# Side-chain swaps in a minibinder against a SocA-like Panacea domain protein

The target is a bacterial antitoxin SocA-like Panacea domain-containing protein: MGLRFDEAKATQAAGLILTLRGGKIHYLKLIKLLYLVDREALLRWGAPVTTDRYVSMDDGPVVSNIYSLITEDKQKPIWAKYISPPVGDYEVKLQTDNTPTDRLSRAEENLIREIYAQHGYKNRWDIVDYCHKLPEWQDPHGTSIPIHIRMILRAAGQDEDHINAVLRELRAMANADETLSGAF

The starting design is a 63-residue minibinder: MIKRAYLYLERQGRKHGAEAIKANKPKIKEAFKEFADALSKDYGLDPKKVIEEIEKKIDELRQ

Computed backbone of the complex, before any changes:
Amino acid sequence: MGLRFDEAKATQAAGLILTLRGGKIHYLKLIKLLYLVDREALLRWGAPVTTDRYVSMDDGPVVSNIYSLITEDKQKPIWAKYISPPVGDYEVKLQTDNTPTDRLSRAEENLIREIYAQHGYKNRWDIVDYCHKLPEWQDPHGTSIPIHIRMILRAAGQDEDHINAVLRELRAMANADETLSGAF
Amino acid sequence: MIKRAYLYLERQGRKHGAEAIKANKPKIKEAFKEFADALSKDYGLDPKKVIEEIEKKIDELRQ
Repeated sequence: MGLRFDEAKATQAAGLILTLRGGKIHYLKLIKLLYLVDREALLRWGAPVTTDRYVSMDDGPVVSNIYSLITEDKQKPIWAKYISPPVGDYEVKLQTDNTPTDRLSRAEENLIREIYAQHGYKNRWDIVDYCHKLPEWQDPHGTSIPIHIRMILRAAGQDEDHINAVLRELRAMANADETLSGAF
Repeated sequence: MIKRAYLYLERQGRKHGAEAIKANKPKIKEAFKEFADALSKDYGLDPKKVIEEIEKKIDELRQ
């Protein structure tokens, strides 16, 4: 994929889910909901919302850069402003009254709300069970296995010509974004 | 899919303001030439029309 991870955009997507949940959420549930958001965005638009990378872990697919923002002691100047580290019951919390949405389009906001409506009522283990049924997930037996965008699209039944078109268009968009970096 | 370009422009307009995006229209059109060529290759679209639709989307940005 050619897109760089956009911490600001990922923070806003996560923050919207936190807002919908009432300000706090178990981070396993957050990770699964964000994976499902990106999965559906890839199927609908050929582009993810969070710009993350994906791996199969024992408890299902993971948005890996966001997982690292939650679980690792690293520089996260945007994330840490809005979202707390996990506390004793593995929950993350909003640290402000709201999170900006200016890095999300209206369509992306609506998709996040749709995914939350479909899956947000589920407890974290029911979401894990759902994700284990996704064809792109591979049981890694205690390790991690990359989930490439091609695998997601193929798992959803898209043919190879369509998959190649999506990947070509994603690369062209990533190149346009890089060219325009700092232009505004 | 041209919708990917529309989503990008909408996000940039919300982040930087529509006037900043409109002021950079020529730069954006140039940056999107590879994308227009990709749509031409993938769907048989006229790359000039793709660029025109991108320009129209820029002009329609509000706020």

The binder's first helix lies against target Trp45 and the stretch from Thr101 to Glu109. Its second helix follows the target's C-terminal helix, past charged Arg168 and Glu169 and nonpolar Met173 and Leu180, toward Phe184 at the end of the chain.

All structures and outcomes here come from computer predictions of the interface, not from measurements. Each candidate is compared with its parent, the best design so far.

## H16K

What does lysine do at position 16 of the binder's first helix? It makes binding less likely, by the model. Like histidine, it touches target Phe184, and it even adds a hydrogen bond to that residue's backbone, so the contacts do not explain the setback.

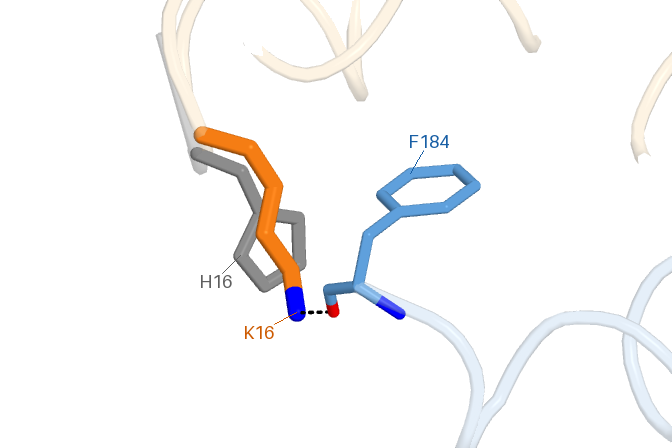
H16K beside target Phe184, with the old side chain in gray, the new one in orange and the target in blue. Here and below, any dashes link polar atoms that lie close in one sampled model; the text goes by what most predictions agree on, which may be fewer bonds.

## N24K

How about lysine at position 24, in the second helix? The predicted chance of binding stays about level. Asparagine and lysine both rest against target Phe184, and the new charge finds no salt bridge.

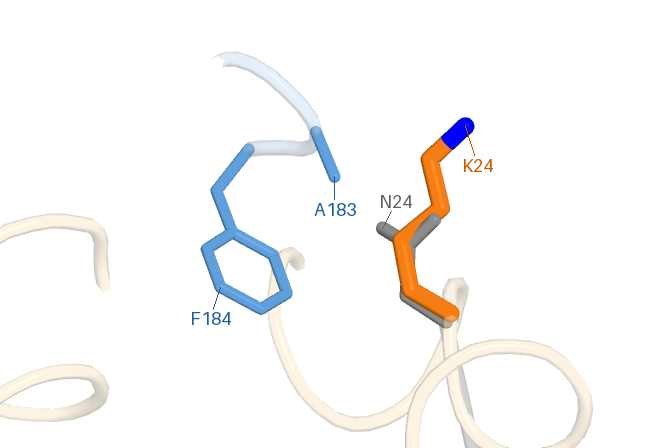
N24K near target Ala183 and Phe184.

## Y6L, L7E and F35A

What comes of changing both helices with Y6L, L7E and F35A? The model finds this candidate far less likely to bind and cannot place it reliably on the target.

In the parent, binder Tyr6 has no lasting contact, Leu7 touches target Trp45, and binder Phe35 covers target Glu169, Ala172 and Met173. Charging one hydrophobic contact and shrinking another could both be costly, but their effects cannot be separated.

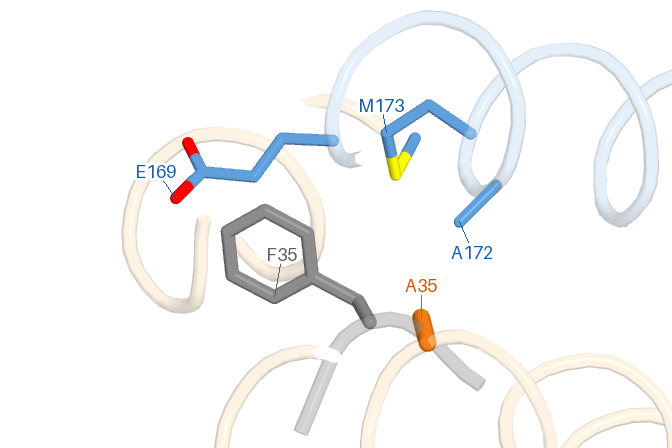
F35A with target Glu169, Ala172 and Met173.

## K41E

Does reversing the charge at binder position 41 matter? By the model, binding is about as likely as before. Glutamate removes a positive charge beside target Arg168 and still touches that residue, but no salt bridge forms.

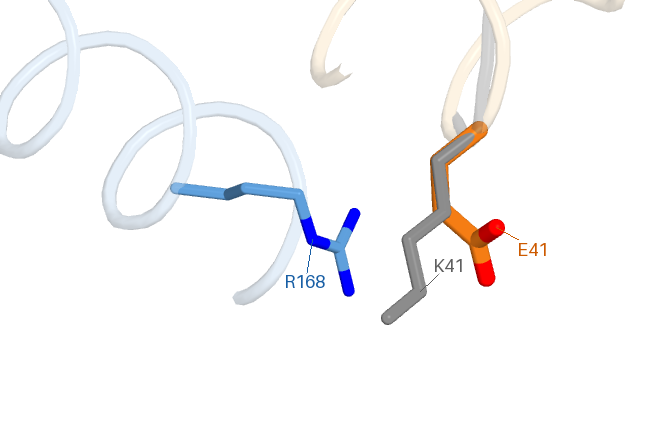
K41E next to target Arg168.

## N24W

What if binder Asn24 becomes tryptophan? The modelled odds of binding hardly move. The large ring reaches target Ala183 as well as Phe184, while binder Ile28 loses touch with Phe184, so the swap may just trade one contact for another.

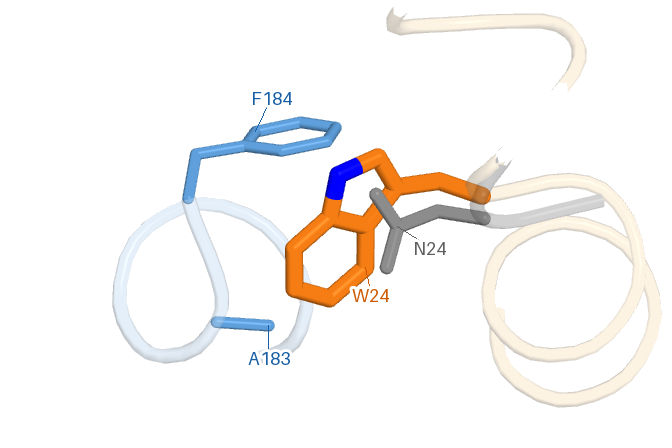
N24W alongside target Ala183 and Phe184.

## Y8M

How does methionine fare in place of Tyr8, in the binder's first helix? Binding becomes far less likely in the prediction.

Tyrosine sits against target Met173, Asp177 and Leu180, and hydrogen-bonds to Asp177. Methionine keeps those neighbours and adds target Ala176, but loses the bond. Contacts shift elsewhere too, with binder Met1 losing its backbone hydrogen bond to target Glu169. The rigid ring and its hydroxyl may help hold the helix in position.

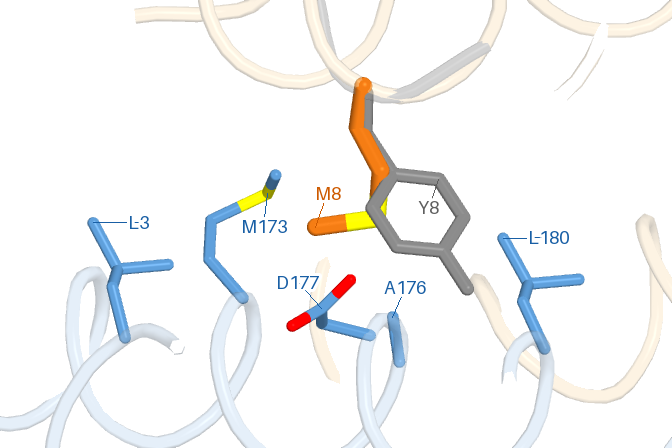
Y8M among target Met173, Ala176, Asp177 and Leu180, with the old binder laid onto the new pose.

## Y8K

And lysine at the same position? This candidate is far less likely to bind, by the model, which settles on no dependable arrangement of the complex. Lysine could in principle pair with target Asp177, but a flexible, charged chain seems a poor substitute for a ring beside Met173 and Leu180.

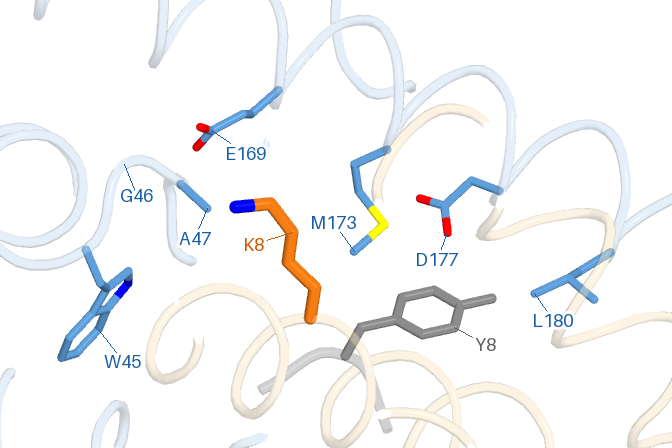
Y8K with target residues including Met173, Asp177 and Leu180.

## K3I, R11K and D42E

What do K3I, R11K and D42E do together? They lower the predicted likelihood of binding.

Binder Ile3 keeps the contact with target Trp45. Lysine at 11 loses arginine's salt bridge to target Glu108 and its packing against Lys9, Leu104 and Ser105. Glutamate at 42 exchanges a salt bridge with target Arg168 for a hydrogen bond to His162. Swaps that preserve charge can still break ion pairs, though none can be singled out here.

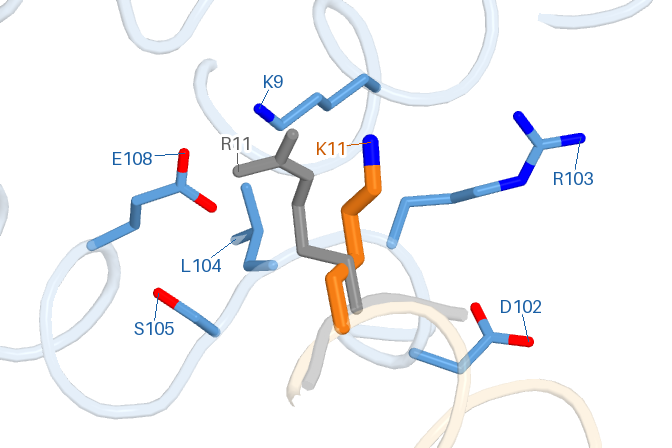
R11K amid target Lys9, Arg103, Leu104, Ser105 and Glu108.

## L7I

What happens when Leu7, in the binder's first helix, becomes its isomer isoleucine? The model rates the candidate more likely to bind, and it becomes the parent.

Leucine touches only target Trp45, whereas isoleucine also reaches Ala107 and Glu108. Branching closer to the backbone appears to fit the space between these parts of the target better.

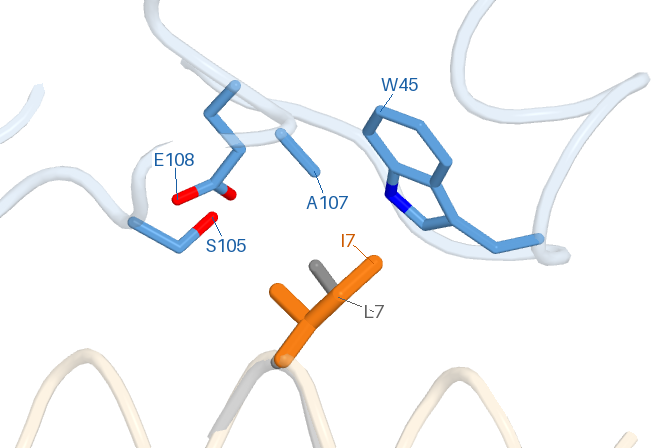
L7I with target Trp45, Ser105, Ala107 and Glu108.

## M1S, R4P and Y6L

How does the binder's N-terminal end respond to M1S, R4P and Y6L? Predicted binding becomes more likely, and all three swaps are carried forward.

Binder Ser1 gives up methionine's packing on target Arg44 and Trp45 but retains the backbone hydrogen bond to Glu169. Binder Pro4 drops arginine's hydrogen bonds to the target backbone and nestles against target Trp45, Ala47 and Met173. Position 6 still makes no steady contact, while binder Glu10 gains a salt bridge to target Arg106. Proline often suits a helix's first turn, but the credit belongs to the set.

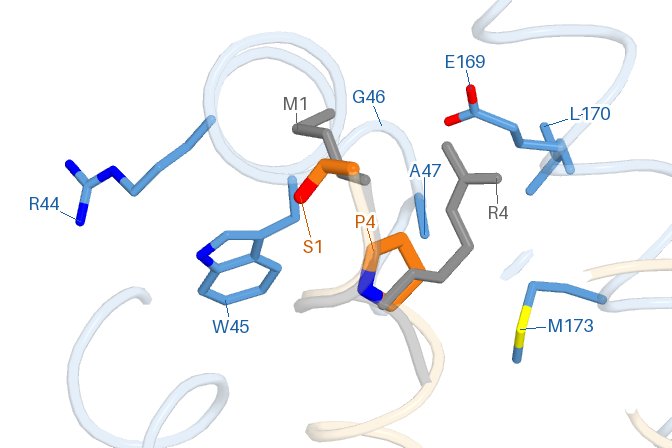
R4P and M1S near target Arg44, Trp45, Ala47, Glu169 and Met173.

## E10D

What does shortening binder Glu10 to aspartate do? It raises the computed chance of binding, so the swap joins the parent.

Aspartate keeps the contact with target Ser105, plus the salt bridge to Arg106 and the hydrogen bond to its backbone. One turn along the first helix, binder Arg14 now presses against both residues. The shorter side chain may let the helix settle more snugly.

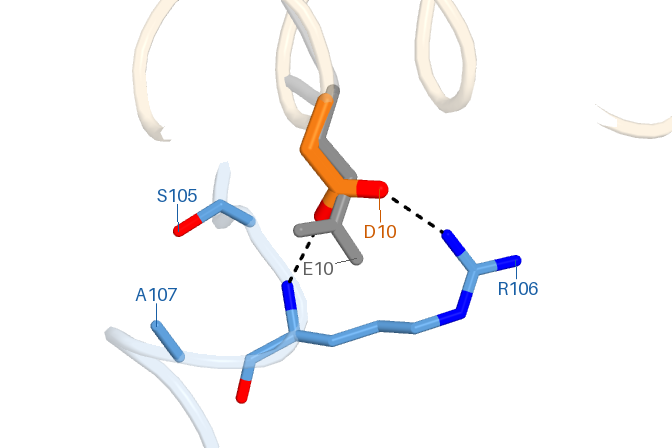
E10D beside target Ser105, Arg106 and Ala107.

## I21V

Does trimming Ile21 to valine in the binder's second helix register? The model sees little difference in the likelihood of binding. Both side chains reach target Phe184, so the extra carbon looks dispensable. The parent keeps isoleucine.

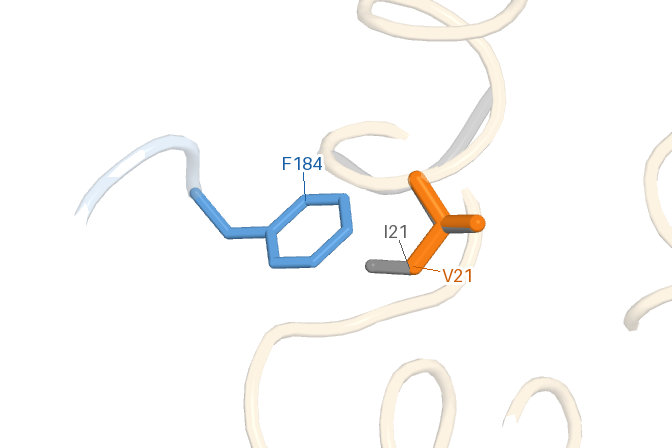
I21V next to target Phe184.

## I21V, N24K and A38L

What if I21V comes with N24K and A38L, along the same helix? The candidate is predicted to be about as likely to bind as its parent.

Binder Val21 and Lys24 stay on target Phe184, with the lysine also reaching Ala183. Leucine at 38 touches target Arg168 just as alanine does, while binder Lys41 loses that contact. The added bulk finds no new partner.

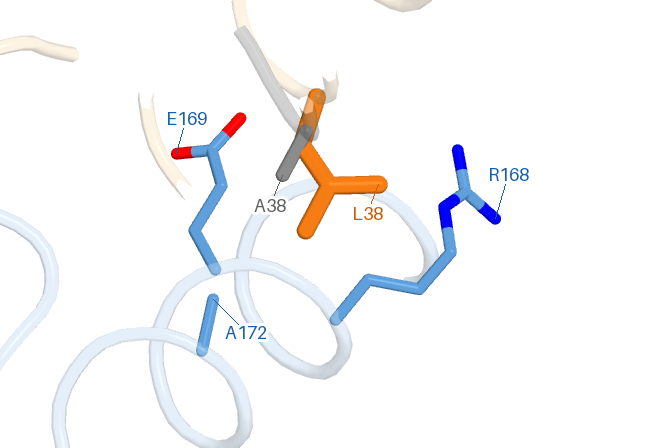
A38L with target Arg168, Glu169 and Ala172.

## N24K on the current parent

How does N24K alone behave in this updated parent? Once more, the modelled prospects of binding are essentially unchanged. Lysine simply takes over asparagine's contact with target Phe184, and the swap is left behind.

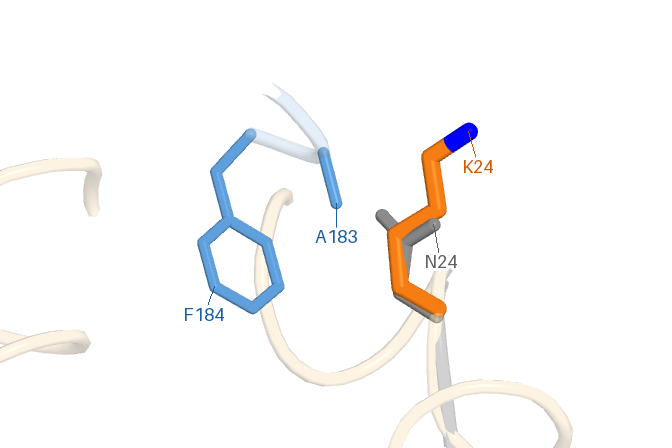
N24K beside target Ala183 and Phe184.

## A31L

What follows from enlarging Ala31, in the binder's second helix, to leucine? Binding is far less likely, according to the model.

Both residues touch target Ala176, Thr179 and Leu180, but distant contacts disappear: binder Pro4 leaves target Ala47 and Met173, and binder Gln12 leaves target Phe184. The helices probably meet so closely here that leucine acts as a wedge.

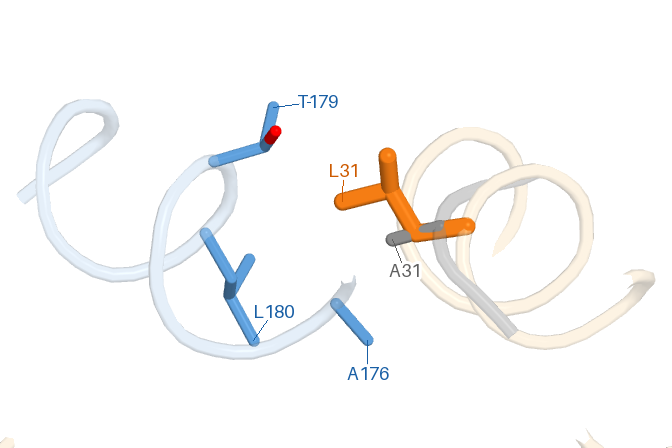
A31L facing target Ala176, Thr179 and Leu180.

## D10S, K41Y and D42W

What is the effect of removing charges through D10S, K41Y and D42W? The predicted likelihood of binding falls steeply.

Serine at 10 loses aspartate's hold on target Ser105 and Arg106, and nearby binder Ile7 and Arg11 shed some packing. Both new aromatic residues touch target Arg168, but the salt bridge from position 42 is gone. The losses around position 10 are a plausible cause, although D10S is not tested alone.

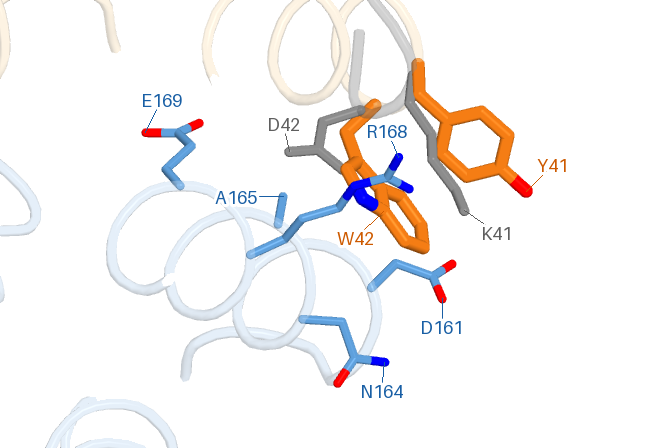
D42W and K41Y near target Asn164, Ala165, Arg168 and Glu169.

## R11Y

How does tyrosine compare with arginine at binder position 11? It leaves the design less likely to bind, by the model.

Tyrosine hydrogen-bonds to target Asp6 and still touches Arg103, but forfeits the Glu108 salt bridge and the packing against Lys9, Leu104 and Ser105. Binder Asp10 also loses its bonds to target Arg106. Since lysine misses Glu108 too, arginine's reach and broad charged tip seem to suit this spot.

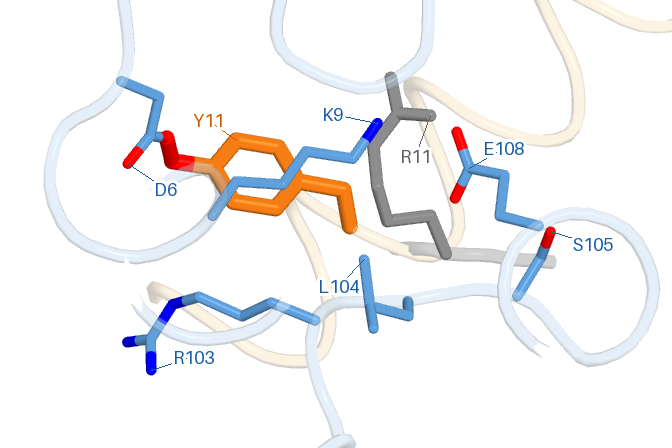
R11Y among target Asp6, Lys9, Arg103, Leu104, Ser105 and Glu108.

## D42N

What if Asp42, in the binder's second helix, becomes neutral asparagine? The computed chance of binding holds about steady, and the parent stays.

The salt bridge to target Arg168 gives way to hydrogen bonds with Arg168, Glu169 and the backbone of Ala165. These, along with relief from the like charge of Glu169, may offset the lost ion pair.

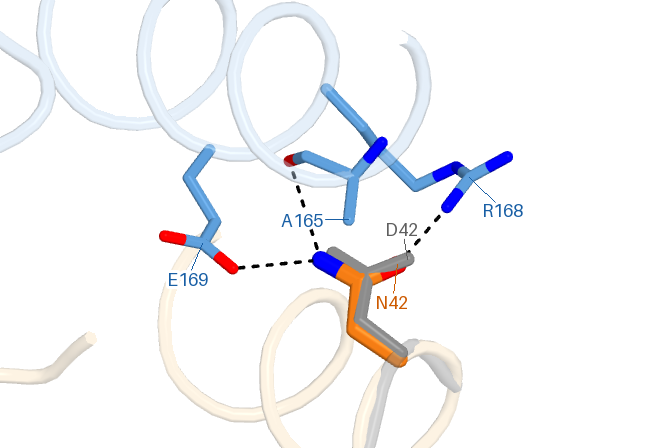
D42N with target Ala165, Arg168 and Glu169.

## The final design and what the target wants

The best design carries M1S, R4P, Y6L, L7I and E10D, and the model finds it far more likely to bind than the starting design, with a confidently predicted interface.

Its sequence is: SIKPALIYLDRQGRKHGAEAIKANKPKIKEAFKEFADALSKDYGLDPKKVIEEIEKKIDELRQ

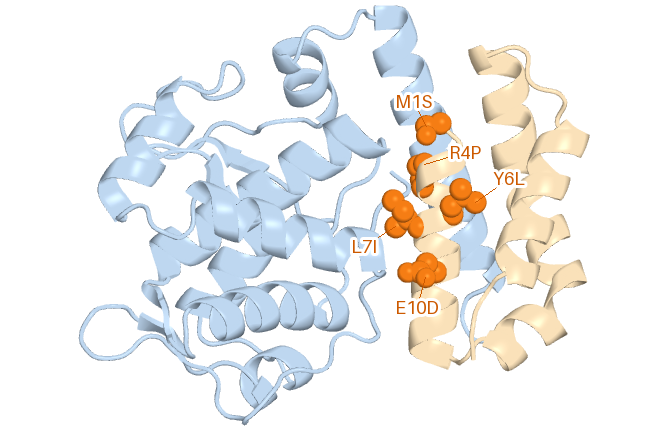
The final complex, with the target in pale blue, the binder in pale orange and the changed side chains as orange spheres.

On the binder's first helix, the predictions favor isoleucine at 7 against target Trp45 and Ala107, and tyrosine at 8 to combine nonpolar packing with a hydrogen bond to target Asp177. They also favor a short acid at 10 for target Arg106 and arginine at 11 for target Glu108. Binder Ser1, Pro4 and Leu6 are supported as a group.

On the second helix, they favor a small residue at 31. The aromatic ring at 35 looks worth keeping, although it is only changed alongside other swaps. Binder positions 21, 24, 38, 41 and 42 each tolerate some change without gain.

The predictions argue against adding bulk at 31, replacing binder Tyr8 or Arg11, and putting lysine at 16. They also favor checking the whole interface after each swap, because a side chain can keep all its own neighbours while contacts elsewhere slip away.